Mutations at the interface between a minibinder and a MoaD/ThiS family protein

The binder covers a surface of the target where exposed aromatic side chains on strands sit among charged residues and polar loops. The target is a MoaD/ThiS family protein from Bacillota; members of this family are small sulfur carriers with a ubiquitin-like fold. The binder is a 71-residue helical minibinder. Structures and outcomes alike are computed: each change in binding reflects how a structure prediction model rates that variant's interface, and nothing here is measured.

Target sequence: MISIELALFATLRIYNPNGESSEPFKMQVPEGSTVAYLLETLKIPPGESKQVFINSCRQELDYVLQEGERVAVFPPIAGG

Starting design: SPLEADGFTEEDLKNIEKFFKKNAKDAGKKLGVDADKVIAEIDAAAKKAKSGSEMVELFSSIIQKAKEEAS

Modelled complex:
């Protein structure tokens, strides 16, 4: 198990297990977990492109999470 | 809220700033980024942004550029 810090923003705040908020919270995931696995664990629907930042870099769903990383998830951004 | 183009609240905007500022400080320690300059640019961008989505894009761009300049 690894520990990460996670924040969910905008419409995704409802998936925070500690109550609807964008306050960061820590959670444990198995070593080798991807961003996609993290979103599935939080019950966030997979069907749209989310914007995922890990520390300060936008990352894809296949990115493998590492111990102590800060993750921020935003809904799809229509800007394009 | 007038700042909420994509459902962002004032709490969200404050937490977004905190997230990117923490990352700027870490980049200063690990990568030689000028963290004080990046934080000042984040503050200025927050005042100019028209939506939470724009804030995220601006903050991400500021840090990425600073990392490139430090490399």
């Amino acid at each position: 198990m690894i520990s990460i810090e996670l924040a969910l923003f905008a419409t995704l705040r409802i998936y925070n297990p500690n109550g609807e908020s964008s306050e960061p919270f820590k959670m444990q995931v198995p070593e080798g977990s991807t961003v996609a696995y993290l979103l599935e664990t939080l019950k966030i629907p997979p069907g749209e492109s989310k914007q995922v930042f890990i520390n300060s870099c936008r990352q894809e769903l296949d990115y493998v999470l590492q111990e102590g990383e800060r993750v921020a998830v935003f809904p799809p951004i229509a800007g394009g | 809220s007038p700042l909420e183009a994509d459902g962002f609240t004032e709490e969200d905007l404050k937490n977004i700033e905190k997230f990117f500022k923490k990352n700027a400080k870490d980049a200063g320690k690990k990568l030689g980024v000028d963290a004080d300059k990046v934080i000042a640019e984040i503050d200025a961008a927050a005042k100019k942004a028209k939506s939470g989505s724009e804030m995220v894009e601006l903050f991400s761009s500021i840090i990425q550029k600073a990392k490139e300049e430090a490399s």

In the starting design, helix 1 and helix 3 of the binder carry most of the contact. At one end of helix 1, binder Asp12 forms a salt bridge with target Arg13 and hydrogen bonds to Ser22 and the backbone of Ala10, while Asn15 bonds to Ser22 and packs on Phe9. Further along, Phe19 and Phe20 pack on Phe53, Asn23 bonds to Arg70 and the backbone of Asn55, and Asp26 pairs with Arg70. On helix 3, Val56 packs on Phe53 and Phe74, Ile63 packs on Ser56, and Lys67 bonds to Ser56. The loop before helix 1 adds Phe8, which packs on Ala10 and Phe74. The starting design serves as the first current lead.

1. The first design combines E11D, D12S and N15W, all on helix 1. It ranks far lower than the current lead, which stays in place. Before the change, Glu11 bonds to target Ser21 but lies near the like-charged Glu23, and Asp12 and Asn15 hold Arg13, Ser22 and Phe9. The model does not place the variant with confidence, so its new contacts cannot be read. A likely factor is that serine at position 12 has no charge to offer Arg13, though the three mutations are not separated.

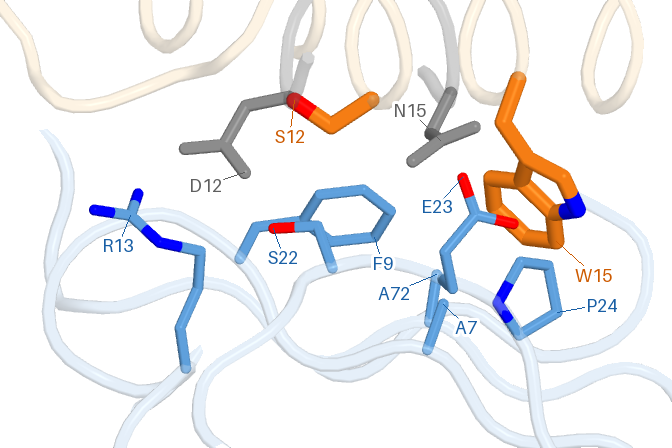
Close-up of N15W and D12S near target residues Phe9, Arg13, Ser22 and Glu23, with the old side chains in gray, the new ones in orange and the target's residues in blue. Only one of the repeated predictions is pictured each time, with dashes for its possible hydrogen bonds; the text counts only contacts that most of the models share.

2. The next design carries E11Q on helix 1 with S60G and I63M on helix 3. It ranks higher and becomes the current lead. Gln11 gives up the bond to target Ser21 and bonds to Glu23 instead. Gly60 has only slight contact with Phe53, where Ser60 packed, and Met63 keeps the packing on Ser56. Elsewhere, binder Asn15 gains a bond to Glu23 and Lys67 packs on Cys57, while Phe19 loses Asn55. Removing a negative charge beside Glu23 plausibly helps, but the gain belongs to the set of three.

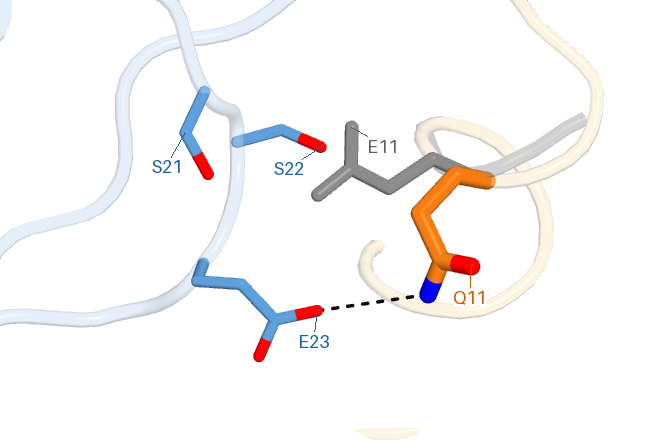
Close-up of E11Q with target residues Ser21, Ser22 and Glu23.

3. D12R and N15T on helix 1 are joined by M63S on helix 3. The design is predicted to destabilize the complex strongly, and the current lead is unchanged. In that lead, Asp12 pairs with target Arg13, Asn15 bonds to Ser22 and Glu23, and Met63 packs on Ser56. No trustworthy placement of the variant emerges, so what replaces these contacts is unknown. Arg12 would bring a positive charge towards the positive Arg13, which probably contributes to the fall.

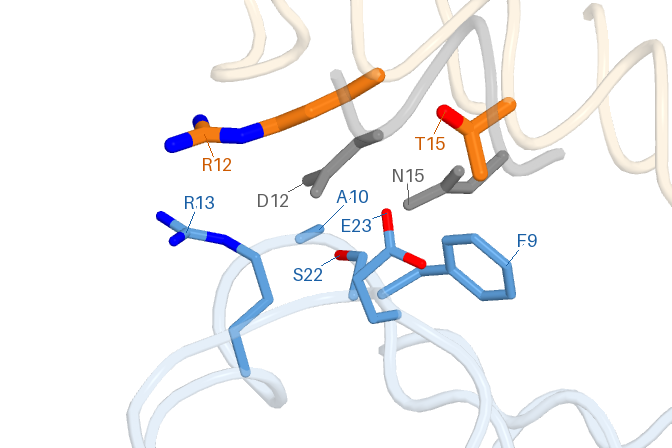
Close-up of D12R and N15T with target residues Phe9, Ala10, Arg13, Ser22 and Glu23.

4. Two helix 1 mutations, F19A and K22R, make up this design. It is predicted to stabilize the complex relative to the current lead, and it takes over that role. Phe19 packs on target Phe53, Arg70, Val71 and Ala72; Ala19 gives nearly all of this up and only grazes Ser56. Lys22 packs on Arg70, and Arg22 keeps that packing while adding a salt bridge with Glu5, despite the like charge of Arg70 close by. Binder Asn23 also gains a bond to Ser56, and Gln11 loses its bond to Glu23. The new salt bridge may offset the lost aromatic packing, but the two mutations are not tested apart.

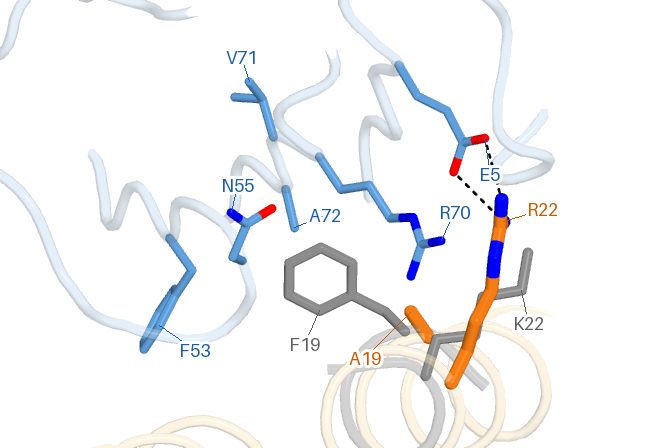
Close-up of F19A and K22R with target residues Glu5, Phe53, Asn55, Arg70, Val71 and Ala72.

5. Q11R, F20Y and D26G, again all on helix 1, are tried together. This design ranks far lower, and the current lead holds. Arg11 forms a salt bridge with target Glu23, where Gln11 has only slight contact. Tyr20 packs on Ser56 as Phe20 does, and binder Glu57 gains packing on Ile77. Gly26, however, has no side chain to pair with Arg70, so the salt bridge made by Asp26 disappears. That loss is the clearest one in the contacts and a reasonable suspect, though not an isolated cause.

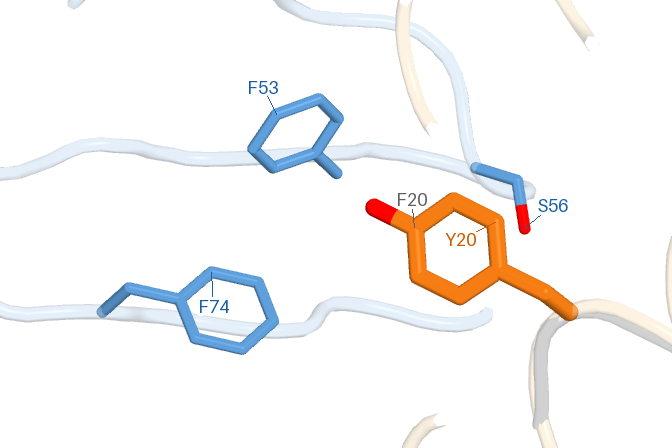
Close-up of F20Y with target residues Phe53, Ser56 and Phe74.

6. This design brings F20L, R22K and N23D to the middle of helix 1. The predicted outcome is a large drop, and the current lead remains. Phe20 packs on target Ser56, Arg22 pairs with Glu5 and packs on Arg70, and Asn23 packs on Asn55 and Ser56 while bonding to Ser56 and Arg70. The variant's pose is too uncertain to show which of these survive. Three neighbouring contact residues change at once, so the loss cannot be assigned to any one of them.

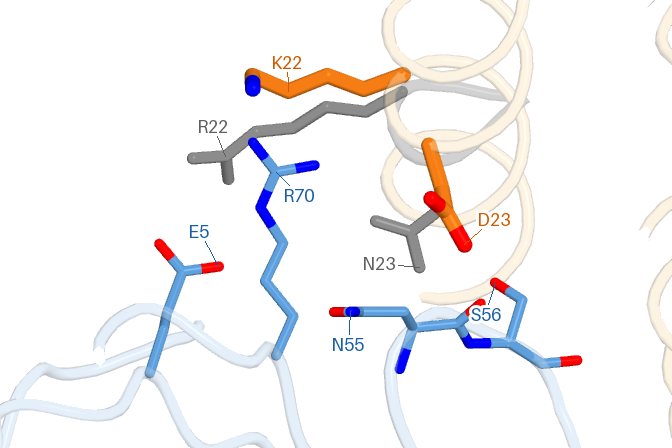
Close-up of N23D and R22K, with the variant laid onto the earlier design's pose, near target residues Glu5, Asn55, Ser56 and Arg70.

7. R22D on helix 1 is paired with V56I and M63I on helix 3. The design ranks far lower than the current lead and is not carried forward. Ile56 still packs on target Phe53 and Phe74, and Ile63 still packs on Ser56, so helix 3 looks much the same. At position 22 the salt bridge with Glu5 and the packing on Arg70 are gone, leaving a bond from the binder's backbone to Arg70. Asp22 has the same charge as Glu5 and cannot replace Arg22 there, which probably accounts for part of the loss.

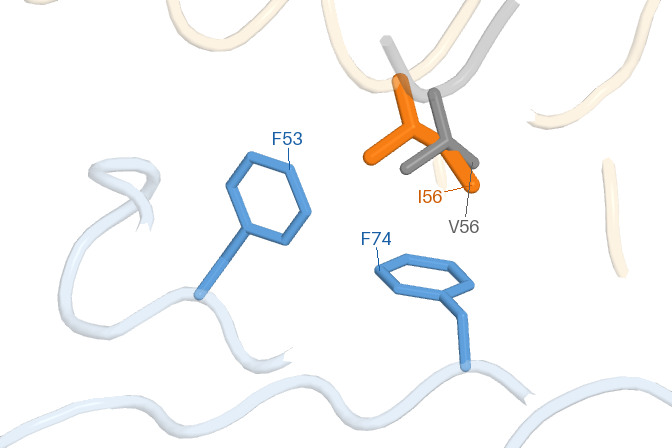
Close-up of V56I with target residues Phe53 and Phe74.

8. T9E in the loop before helix 1 accompanies D12Y and R22N on the helix. The complex is predicted to be strongly destabilized, and the current lead stays. Thr9 makes only slight contact with target Arg13, whereas Asp12 pairs with Arg13 and Arg22 pairs with Glu5. The model gives no reliable pose for the variant. Neither Tyr12 nor Asn22 carries a charge, so both salt bridges would be lost, a plausible reason for so large a fall.

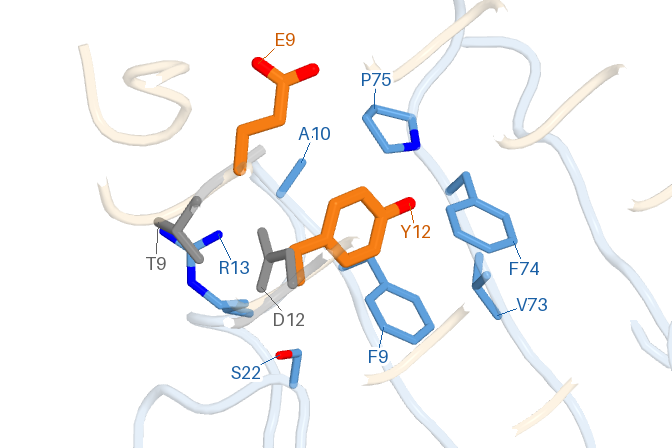
Close-up of D12Y and T9E, with the variant laid onto the earlier design's pose, near target residues Phe9, Ala10, Arg13, Ser22 and Phe74.

9. Here F20H and D26N on helix 1 come with K67R on helix 3. The design ranks lower, and the current lead is kept. His20 packs on target Ser56, as Phe20 does. Asn26 has only slight contact with Arg70, in place of the salt bridge from Asp26. Arg67 still packs on Cys57 but loses the bond that Lys67 makes to the backbone of Asn55. Neutralizing Asp26 opposite a positive arginine likely costs something, though the share of each mutation is unknown.

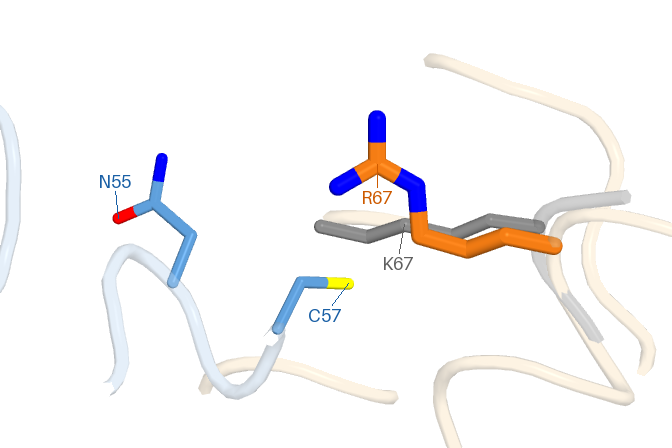
Close-up of K67R with target residues Asn55 and Cys57.

10. F20Y on helix 1 is combined with S53I and G60T on helix 3. Relative to the current lead, the complex is predicted to be destabilized, so the lead stays. Yet Ile53 gains packing on target Ile77, Thr60 gains packing on Phe53, and Tyr20 keeps the packing on Ser56. The only listed loss is the packing of binder Asn23 on Ser56. These contacts do not clearly explain the lower rank.

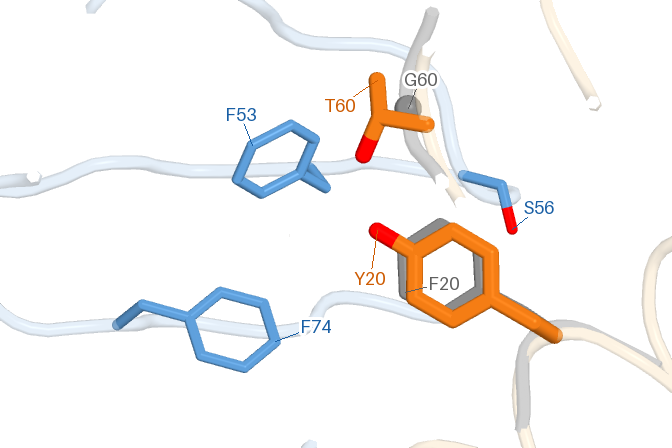
Close-up of F20Y and G60T with target residues Phe53, Ser56 and Phe74.

11. The mutations are R22E on helix 1, with Q64S and K67R on helix 3. This design ranks lower, leaving the current lead in place. Glu22 loses the salt bridge with target Glu5 and touches Arg70 only lightly. Ser64 gives up a slight contact with Cys57, and Arg67 packs on Cys57 without the bond to the backbone of Asn55. Placing a negative side chain where Arg22 meets the negative Glu5 is a likely part of the problem, alongside the change at position 67.

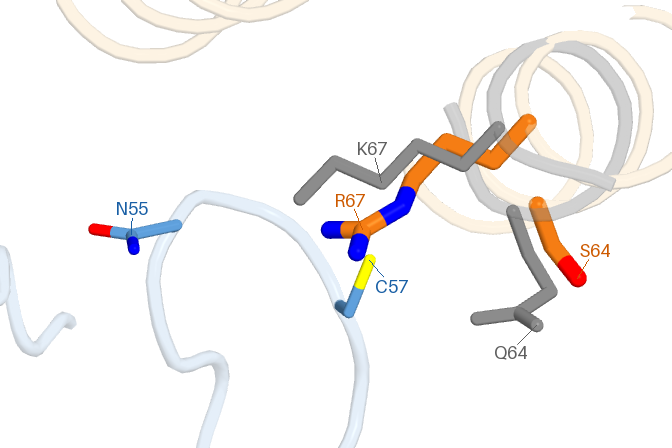
Close-up of K67R and Q64S with target residues Asn55 and Cys57.

12. G7N in the loop, D12A at the start of helix 1 and Q64L on helix 3 form the next design. It ranks far lower, and the current lead is unchanged. Gly7 bonds through its backbone to target Arg13, the same residue that Asp12 engages by charge; Gln64 has only slight contact with Cys57. The variant has no dependable pose. Ala12 can neither pair with Arg13 nor hydrogen bond through its side chain, which probably matters, although G7N alters the same area.

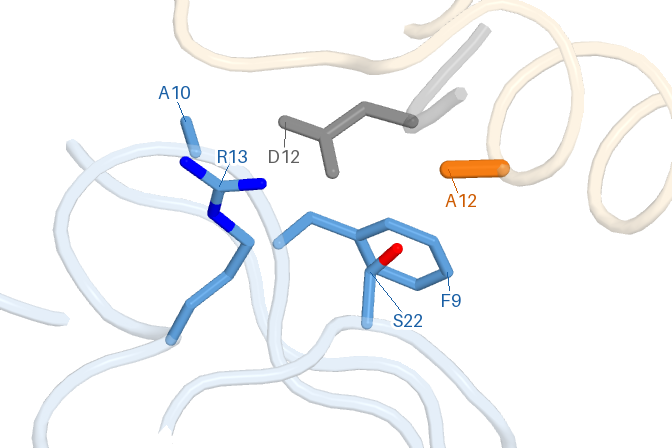
Close-up of D12A with target residues Phe9, Ala10, Arg13 and Ser22.

13. E4N and F8Y in the loop join K18R on helix 1. The design ranks higher and becomes the current lead. Tyr8 packs on target Ala10 and Phe74 just as Phe8 does, an aromatic ring replacing another. Positions 4 and 18 make no lasting contact with the target before or after. The contacts therefore do not show where the predicted gain comes from.

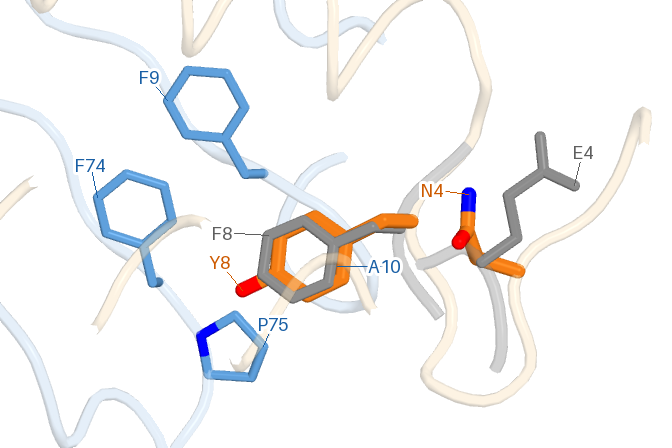
Close-up of F8Y and E4N with target residues Phe9, Ala10, Phe74 and Pro75.

14. D12Y, F20Q and N23Q change three contact residues along helix 1. The design is predicted to destabilize the complex strongly, and the current lead stays. Asp12 holds target Arg13, Ser22 and the backbone of Ala10; Phe20 packs on Phe53 and Ser56; Asn23 packs on Asn55 and Ser56 and bonds to Ser56 and Arg70. The variant cannot be placed with confidence. Losing the charge at position 12 and the aromatic ring at position 20 may both contribute.

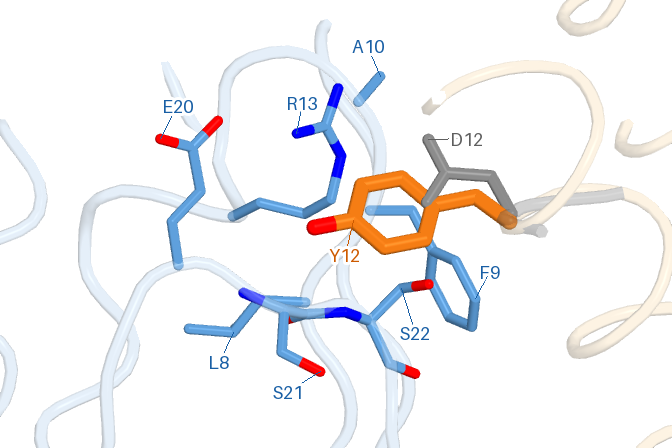
Close-up of D12Y, with the variant laid onto the earlier design's pose, near target residues Phe9, Ala10, Arg13, Ser21 and Ser22.

15. D6N in the loop, A19L on helix 1 and E57M on helix 3 are introduced together. The design ranks level with the current lead, which is retained. Asn6 touches target Ala10 and Thr11 lightly, much as Asp6 touches Ala10. Leu19 packs on Arg70, where Ala19 only brushes Ser56, and Met57 packs on Ile77 in place of a slight contact with Arg58. The added packing brings no predicted benefit, and the contacts do not say why.

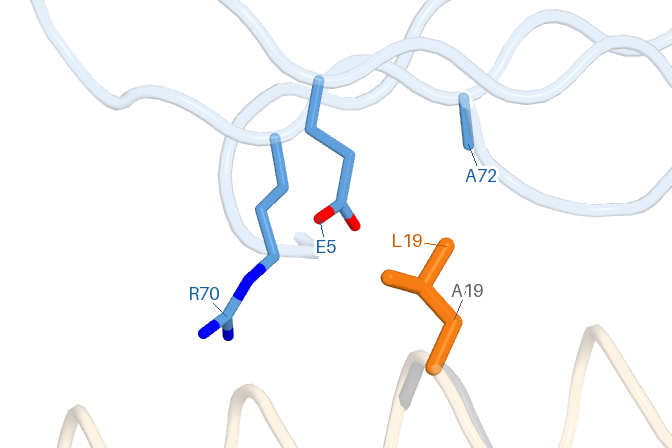
Close-up of A19L with target residues Glu5, Arg70 and Ala72.

16. K29R on helix 1 accompanies S53G and Q64E on helix 3. The predicted ranking is essentially unchanged, so the current lead is not replaced. Positions 29 and 53 have no lasting target contact in either version. Glu64 gains a hydrogen bond to the backbone of target Arg58, where Gln64 has no steady partner. One extra bond at this position seems to add little, unless another mutation masks its effect.

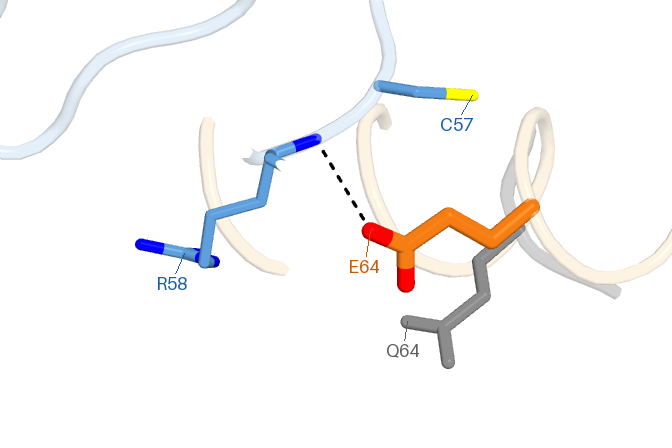
Close-up of Q64E with target residues Cys57 and Arg58.

The best design overall is the one that introduces E4N, F8Y and K18R, on top of the earlier E11Q, S60G, I63M, F19A and K22R. It ranks far higher than the starting design, and its interface is predicted with confidence.

Best design: SPLNADGYTEQDLKNIERAFKRNAKDAGKKLGVDADKVIAEIDAAAKKAKSGSEMVELFGSIMQKAKEEAS

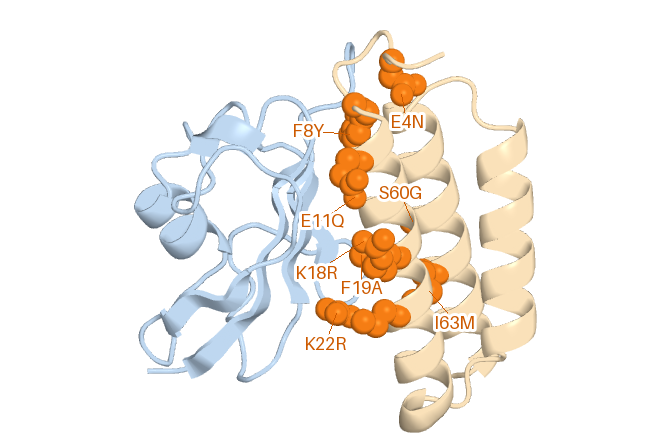
The whole final complex, with the target in pale blue, the binder in pale orange and the side chains that differ from the starting design as orange spheres.

What this target wants from a binder, as far as the predictions show, is a helix that matches its charges and lays an aromatic side chain across its strands. Position 12 favors aspartate, facing target Arg13: serine, arginine, alanine and tyrosine all appear in designs that rank far lower, though always with other mutations. Position 26 also favors aspartate, opposite Arg70, since glycine and asparagine both accompany losses. Position 22 favors arginine, which reaches Glu5; lysine, aspartate, asparagine and glutamate all come with lower ranks.

The polar contacts appear to favor asparagine at positions 15 and 23, near Ser22 and Ser56, and lysine at position 67, beside Asn55. Position 20 favors phenylalanine, as tyrosine, leucine, histidine and glutamine all sit in lower-ranking designs. Position 8 accepts tyrosine in place of phenylalanine against Ala10 and Phe74. Near Glu23, glutamine at position 11 belongs to a design that ranks higher, while arginine forms a salt bridge there in one that falls.

The predictions advise against removing or reversing the charges that face Arg13, Arg70 and Glu5. They also caution against counting contacts as gains in themselves: alanine at position 19 is part of an improvement despite lost packing, and added packing at positions 19, 53, 57 and 60 comes with no predicted benefit. Because every design combines mutations, these preferences remain inferences about positions, not isolated effects.